Reading substitutions in a minibinder against an InsJ-like helix-turn-helix protein

The target is the insertion element IS150 protein InsJ-like helix-turn-helix domain-containing protein of a Candidatus Woesearchaeota archaeon.

Target sequence: MPIIQTEADRLISLVDTKGKISAGEAAKILGISPRQVEEWADFLEHHGIINLKLNFFNLKLISKKGQA

Starting binder: SAREAFKAALRASAKVRRLNAADGASLRDPELIAAMVSEFIRRVEAAGGRISDEDRREIREFMFGDEDDLSDDEKEFGREFLRLLDEELRRRAQ

Predicted starting complex, target first:
Amino acid sequence: MPIIQTEADRLISLVDTKGKISAGEAAKILGISPRQVEEWADFLEHHGIINLKLNFFNLKLISKKGQA
Amino acid sequence: SAREAFKAALRASAKVRRLNAADGASLRDPELIAAMVSEFIRRVEAAGGRISDEDRREIREFMFGDEDDLSDDEKEFGREFLRLLDEELRRRAQ
């Protein structure tokens, strides 16, 4: 598996496990930079894989698999 | 379109704020906030847009829509950003 695909897969799995997680918390758990999480979040939302909830100060990644 | 450029500029400004805060940077410096306001305006105007009253309401909602989730520092940043935005728009109208 490509290393880049592995990071994205880990983020998707984390989001799906948590249901909703902040970008900052995801960065800490995965051990990748906040900038990388922001970039993956934009990519995954664009492709319909996750939803985002964002305001000026906070970015949250939201699972599409369920609300629980 | 000018509408899309506005949204992109706003999201870009927000991303800069979020990433600098994640690095532990202090964002209370009025000169830094003023520079962010100037860059935001520059991006909107470069795309041929203007910042209307409705756009200002949208910025406020993007900053304060979840106000109970905001820290005191975040509230202060948002208030200062909007204050400086209004000042700069007035200055440019002269």
């Amino acid at each position: 598996m490509p290393i880049i695909q592995t990071e994205a897969d880990r983020l998707i799995s984390l989001v799906d496990t948590k249901g909703k997680i902040s970008a900052g918390e995801a960065a800490k758990i995965l051990g990748i930079s906040p900038r990388q999480v922001e970039e993956w979040a934009d990519f995954l939302e664009h492709h319909g894989i996750i939803n985002l909830k964002l305001n000026f100060f906070n970015l949250k990644l939201i699972s599409k698999k369920g609300q629980a | 379109s000018a509408r899309e450029a506005f949204k992109a500029a706003l999201r870009a400004s927000a991303k800069v704020r979020r990433l600098n805060a994640a690095d532990g940077a202090s964002l209370r410096d009025p000169e830094l906030i003023a520079a962010m306001v100037s860059e935001f305006i520059r991006r909107v105007e470069a795309a041929g847009g203007r910042i209307s009253d409705e756009d200002r309401r949208e910025i406020r909602e993007f900053m304060f829509g979840d106000e109970d989730d905001l820290s005191d520092d975040e509230k202060e940043f948002g208030r200062e950003f909007l204050r400086l935005l209004d000042e700069e728009l007035r200055r440019r109208a002269q």

All structures and effects described here are model predictions, and none has been tested experimentally.

Is L10I/D69I likely to strengthen binding? No, it probably weakens it greatly relative to the parent, the best binder so far. Binder Leu10, in helix 1, rests against target Phe56, while the binder's loop residue Asp69 only grazes target Lys60. The mutant has no reliable modelled placement on the target. Either the altered branching at 10 or the lost charge at 69 could be responsible.

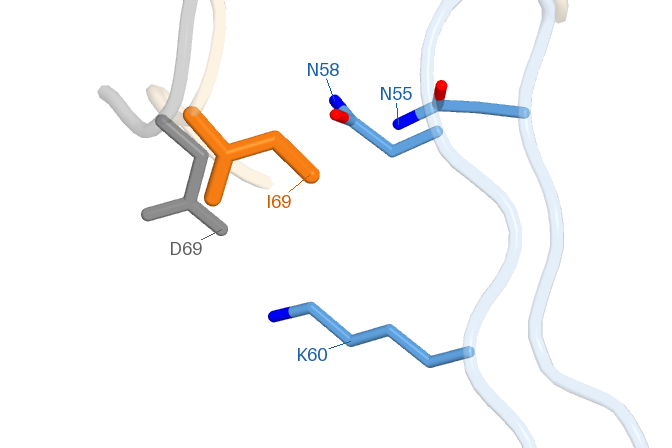
D69I, overlaid on the parent's pose near target Asn55, Asn58 and Lys60, with the old side chain gray, the new one orange and target residues blue. In every panel, a dashed line is a polar contact in that particular model; the text goes by what most predictions agree on, which may be fewer bonds.

Is binding preserved in A14S/G78K? No, it is predicted to fall sharply, and the binding mode becomes uncertain. Binder Ala14, in helix 1, contacts target Phe56, and binder Gly78, in helix 4, just reaches target Phe57. A hydroxyl or a long charged chain might sit poorly beside these rings, but the two effects cannot be separated.

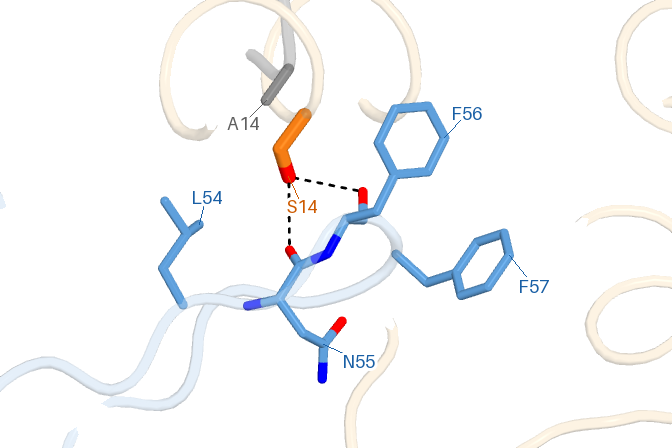
A14S with target Leu54, Asn55, Phe56 and Phe57.

If F81L were adopted, would it be worth keeping? No, predicted binding declines steeply, leaving no dependable complex. Binder Phe81, in helix 4, has only a marginal contact with target Phe56, too little to explain the loss. Its ring may also support the binder's own core.

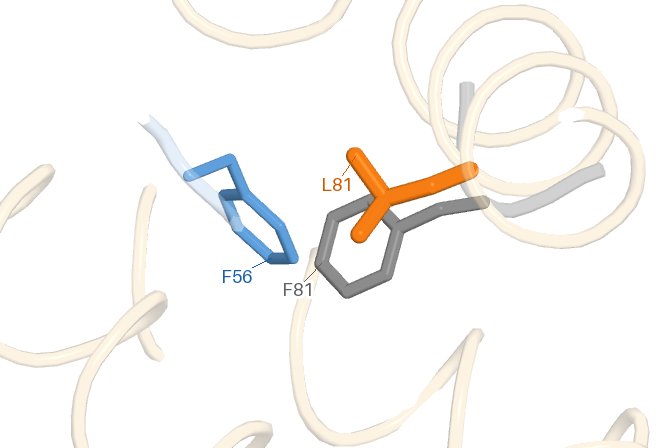
F81L with target Phe56.

Is G65P likely to strengthen binding? Yes, likely. The binder's loop residue Gly65 has no lasting target contact, whereas proline lies against target Asn55. Binder Asp66 gives up its hydrogen bond to that asparagine, but binder Asp68 now hydrogen-bonds to target Asn55 and Asn58, and binder Phe81 settles against target Phe56. Proline restricts the backbone and may hold the loop in a useful shape. This mutant becomes the parent.

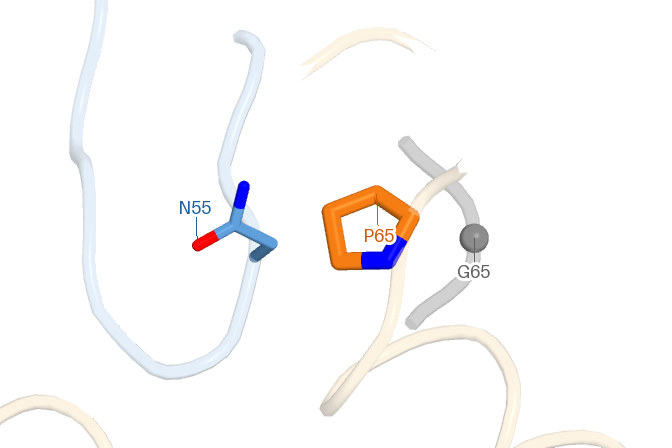
G65P with target Asn55.

Does R17V preserve binding? Yes, predicted binding is essentially unchanged. Valine in helix 1 touches target Phe56 and Phe57 just as arginine does, suggesting that the charge is dispensable. Binder Arg18 gains a hydrogen bond to the backbone of target Phe56, while binder Ser13 loses contact with that residue. The parent keeps Arg17.

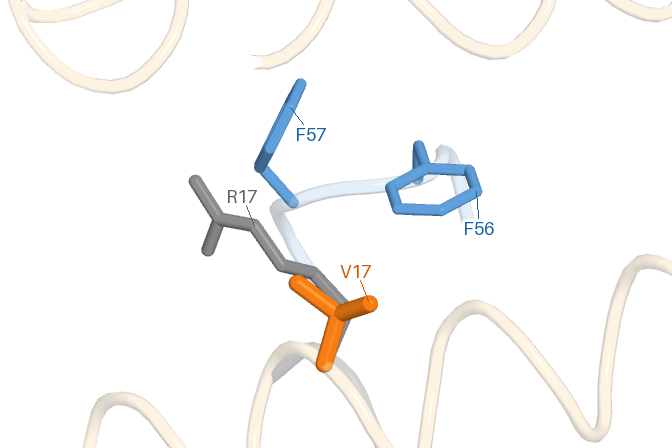
R17V with target Phe56 and Phe57.

Would V16R/F62M be worth adopting? Yes, predicted binding improves. Binder position 16, in helix 1, makes no steady target contact as either residue. In helix 3, Met62 keeps the contacts of Phe62 with target Leu54, Asn55 and Phe56, including a backbone-to-backbone hydrogen bond with Phe56. Binder Arg18 gains contact with target Phe56, and binder Met63 loses target Phe57. Flexible methionine may fit more easily, but neither substitution can be credited alone. Both enter the parent.

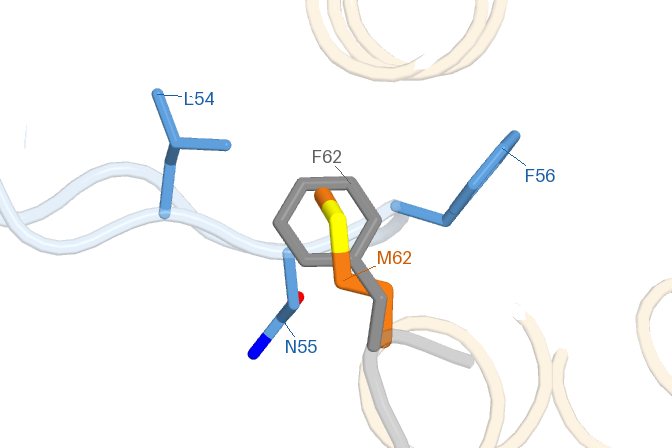
F62M with target Leu54, Asn55 and Phe56.

Is R18E/E67Y likely to strengthen binding? No, it probably weakens it severely, and the model cannot place the binder with confidence. Binder Arg18, in helix 1, forms a salt bridge with target Glu38, hydrogen-bonds to the backbone of target Asn55 and lies along target Phe56 through Leu59. The binder's loop residue Glu67 pairs with target Lys53. The mutant removes both charge pairings and would set an acid beside target Glu38, so either substitution could do harm.

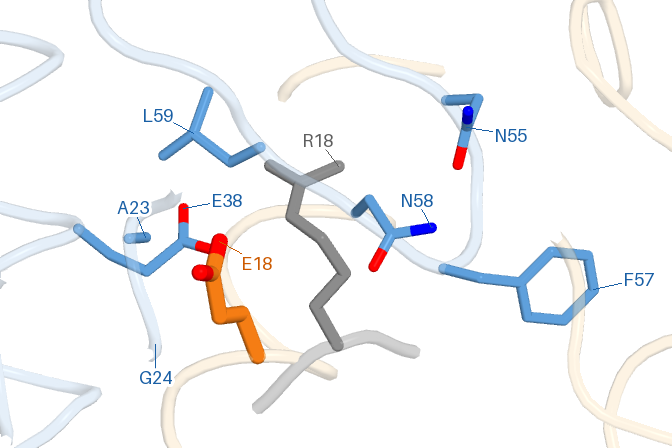
R18E, overlaid on the parent's pose near target residues including Glu38, Asn55, Phe57 and Leu59.

Is binding preserved in R18I? No, the predicted loss is large. Isoleucine still touches target Phe56, Phe57 and Asn58, but loses the Glu38 salt bridge, the Asn55 backbone hydrogen bond and the Leu59 contact. Binder Arg11 also loses its bridge to target Asp42. New contacts from binder Ala14 and Lys15 to target Leu54, and from binder Arg17 to the target Phe56 backbone, do not compensate. Arginine's reach and charged tip both appear to matter.

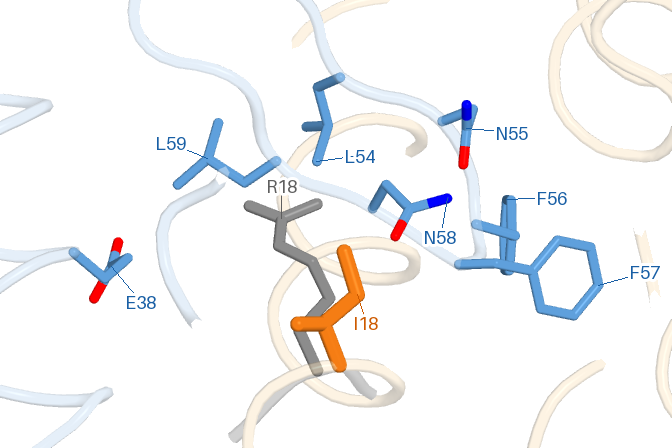
R18I with target Glu38 and Leu54 through Leu59.

Would A14T be worth keeping? No, predicted binding drops steeply, with no trustworthy arrangement of the two chains. Threonine adds a branch and a hydroxyl where binder Ala14 meets target Phe56. Together with the earlier mutant containing Ser14, this suggests a tight, nonpolar site.

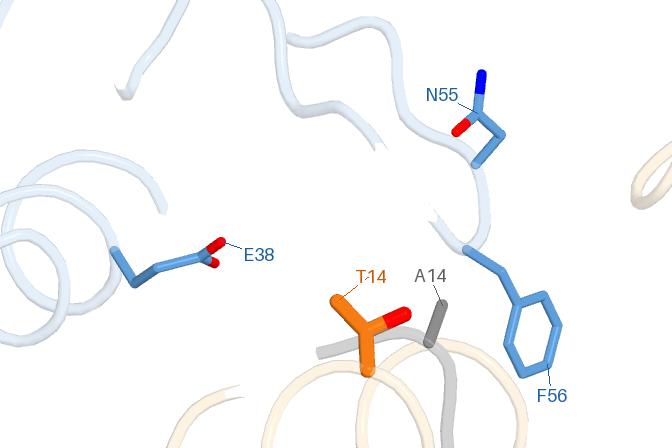
A14T, overlaid on the parent's pose near target Glu38, Asn55 and Phe56.

Is E54D likely to strengthen binding? No, it is probably neutral. Binder position 54, in helix 3, has no persistent target contact with either acid, so shortening the side chain plausibly leaves the interface alone. The parent keeps Glu54.

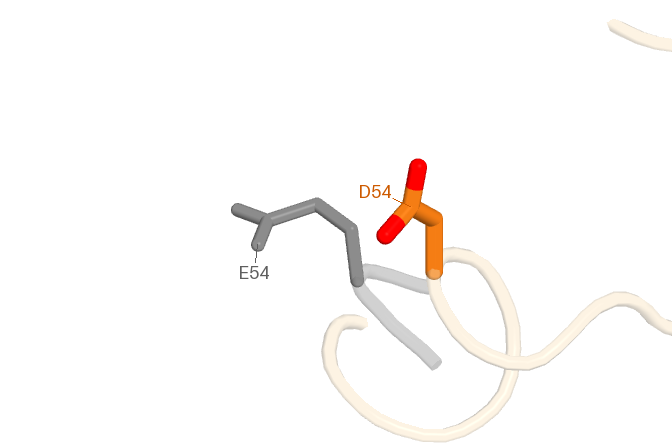
E54D, with no target residue close enough to be drawn.

Does binding survive M62N? No, it is predicted to be greatly reduced, and no convincing complex emerges. Binder Met62 covers target Leu54, Asn55 and Phe56. Asparagine could in principle keep the backbone hydrogen bond, but its short polar side chain probably cannot replace the nonpolar surface of methionine or phenylalanine.

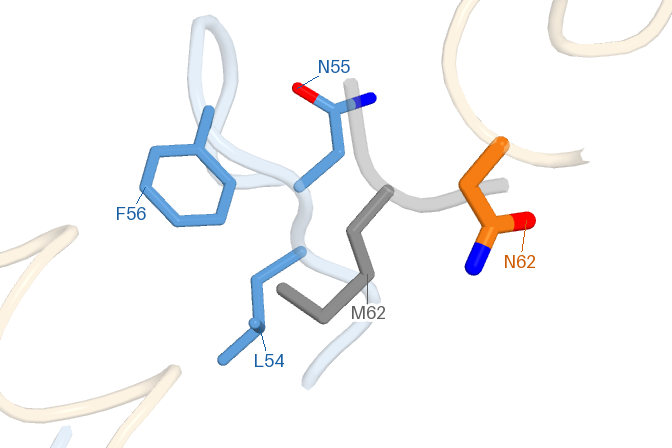
M62N, overlaid on the parent's pose near target Leu54, Asn55 and Phe56.

If L10Q were adopted, would it be worth keeping? No, predicted binding declines sharply and the binder's position becomes uncertain. Glutamine is close to leucine in size, but would bring a polar amide against target Phe56. Burying that group without hydrogen-bond partners is probably costly.

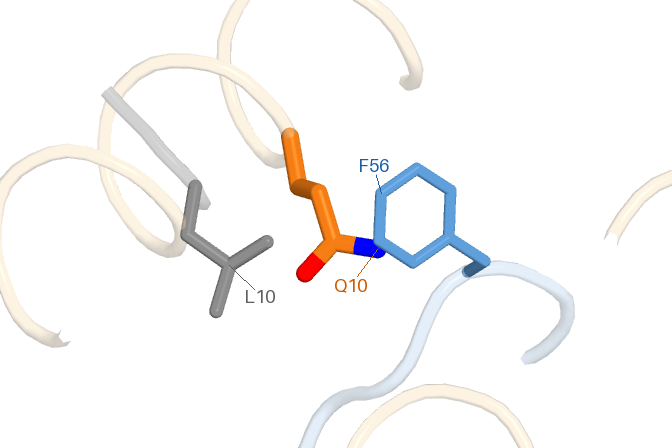
L10Q, overlaid on the parent's pose near target Phe56.

Is L10Y likely to strengthen binding? No, it probably weakens it greatly, again without a reliable docking. Rings can stack, but tyrosine may be too bulky for the space binder Leu10 fills beside target Phe56. With glutamine and the mutant containing Ile10 also faring badly, this site seems sensitive to both shape and polarity.

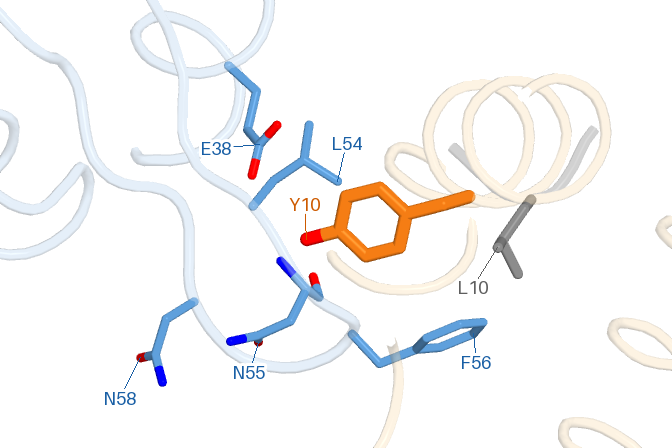
L10Y, overlaid on the parent's pose near target Glu38, Leu54, Asn55, Phe56 and Asn58.

Is binding preserved in L70W? No, a large reduction is predicted, and the model settles on no dependable complex. The binder's loop residue Leu70 lies against target Phe57. Tryptophan is also hydrophobic, but its much larger ring system may crowd that phenylalanine or distort the loop.

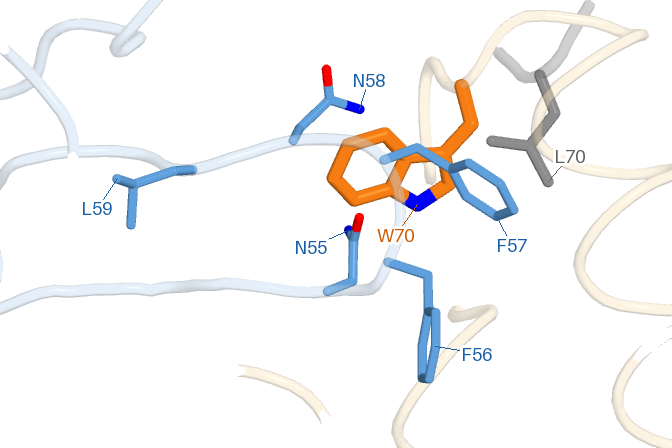
L70W, overlaid on the parent's pose near target Asn55 through Leu59.

Would R11W be worth adopting? No, predicted binding falls far, with the binding mode left in doubt. Binder Arg11, in helix 1, forms salt bridges with target Asp42 and Glu45 and leans on target Leu54. Tryptophan might suit the leucine, but offers no positive charge to the acids, which likely explains the loss.

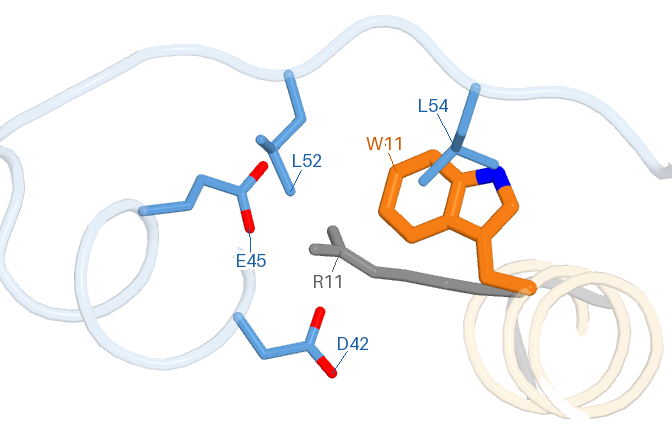
R11W, overlaid on the parent's pose near target Asp42, Glu45, Leu52 and Leu54.

Is A22E/M62F likely to strengthen binding? No, it probably weakens it severely, and no credible placement is found. Binder Ala22, in helix 1, sits against target Pro34, where a larger, charged group may not fit. Phenylalanine at binder position 62 covers target Leu54 through Phe56 in earlier parents, so suspicion falls on Glu22, though it is not tested alone.

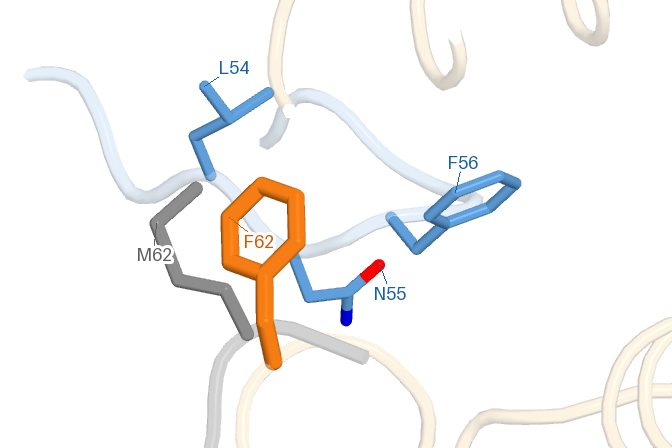
M62F with target Leu54, Asn55 and Phe56.

Is binding preserved when R17V is made in the parent that now carries Arg16 and Met62? It is predicted to be preserved and improved. Valine again keeps the contacts with target Phe56 and Phe57, and binder Ser13 again loses Phe56. This time binder Leu27 and Met63 gain contact with target Phe57, and binder Glu67 lies closer against target Lys53. The compact side chain may let its neighbors close around the ring. Since R17V is neutral in the earlier parent, its benefit seems to depend on context. Val17 joins the parent.

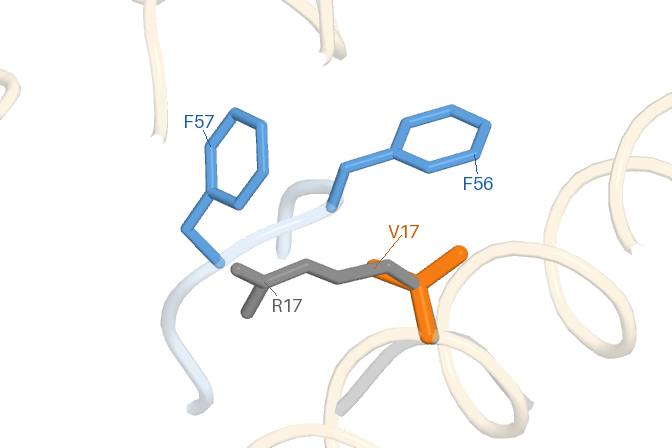
R17V with target Phe56 and Phe57.

Would V17M/P65G be worth keeping? No, predicted binding declines. Binder Met17 retains target Phe56 but loses Phe57, and binder Gly65 loses proline's contact with target Asn55. Binder Leu27 also leaves target Phe57, binder Asp23 loses a salt bridge to target Arg35, and binder Glu67 loses its close fit against target Lys53. A new bridge from binder Asp66 to that lysine, and binder Ser13's return to target Phe56, fall short. Undoing the helpful proline probably contributes, but methionine's share is unknown.

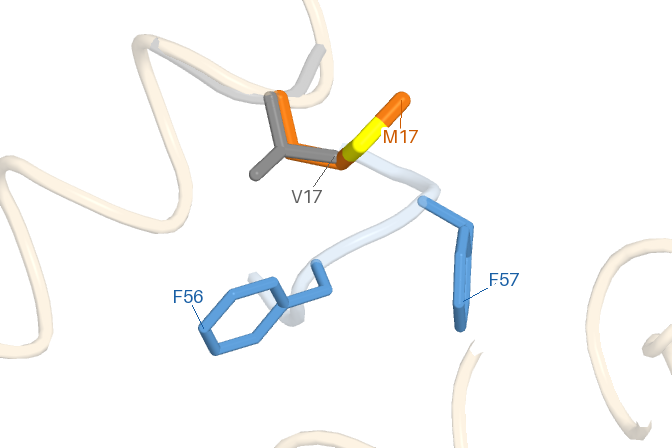
V17M with target Phe56 and Phe57.

Is K15R likely to strengthen binding? No, it is probably neutral. Binder Lys15, in helix 1, touches target Glu38 and forms a salt bridge with target Asp42. Arginine bridges to both acids, but binder Asp23 loses its bridge to target Arg35, perhaps cancelling the gain. The parent keeps Lys15.

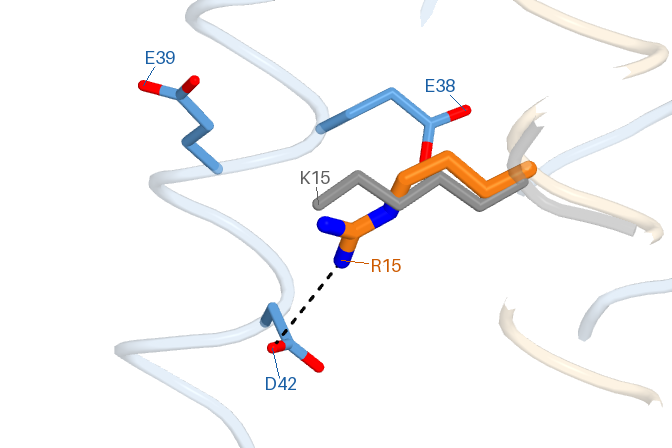
K15R with target Glu38, Glu39 and Asp42.

The best design overall carries V16R/R17V/F62M/G65P. It is predicted to bind far better than the starting binder, with a confidently modelled interface.

Final binder: SAREAFKAALRASAKRVRLNAADGASLRDPELIAAMVSEFIRRVEAAGGRISDEDRREIREMMFPDEDDLSDDEKEFGREFLRLLDEELRRRAQ

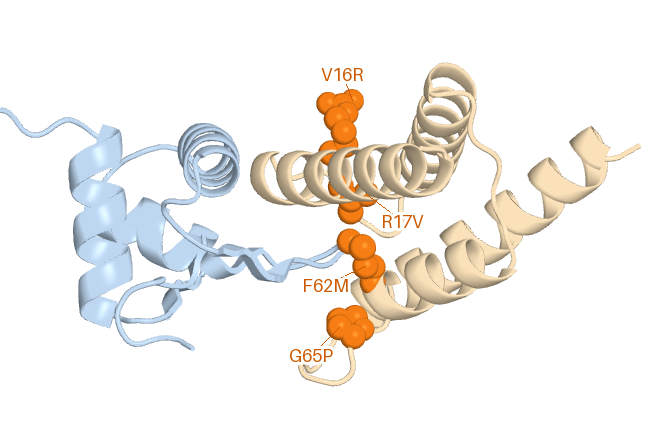
The final complex, with the target pale blue, the binder pale orange and side chains that differ from the start as orange spheres.

The predictions favor a close-fitting nonpolar pocket around the target's loop residues Phe56 and Phe57. On the binder, that means leucine at 10 and 70, alanine at 14, compact valine at 17, a sizeable hydrophobic residue such as methionine at 62 and phenylalanine at 81, supported by Leu27, Met63 and Phe77.

They also favor positive charges facing the target's acidic helix: binder Arg11 for target Asp42 and Glu45, binder Arg18 for target Glu38 and the nearby loop backbone, and lysine or arginine at binder position 15. Proline at binder position 65 suits target Asn55, with binder Glu67 and Asp68 meeting the target's nearby lysines and asparagines. Small Ala22 appears to suit target Pro34.

The changes they disfavor are polar or oversized side chains in the pocket, shrinking binder Phe81, and removing the arginines at binder positions 11 and 18.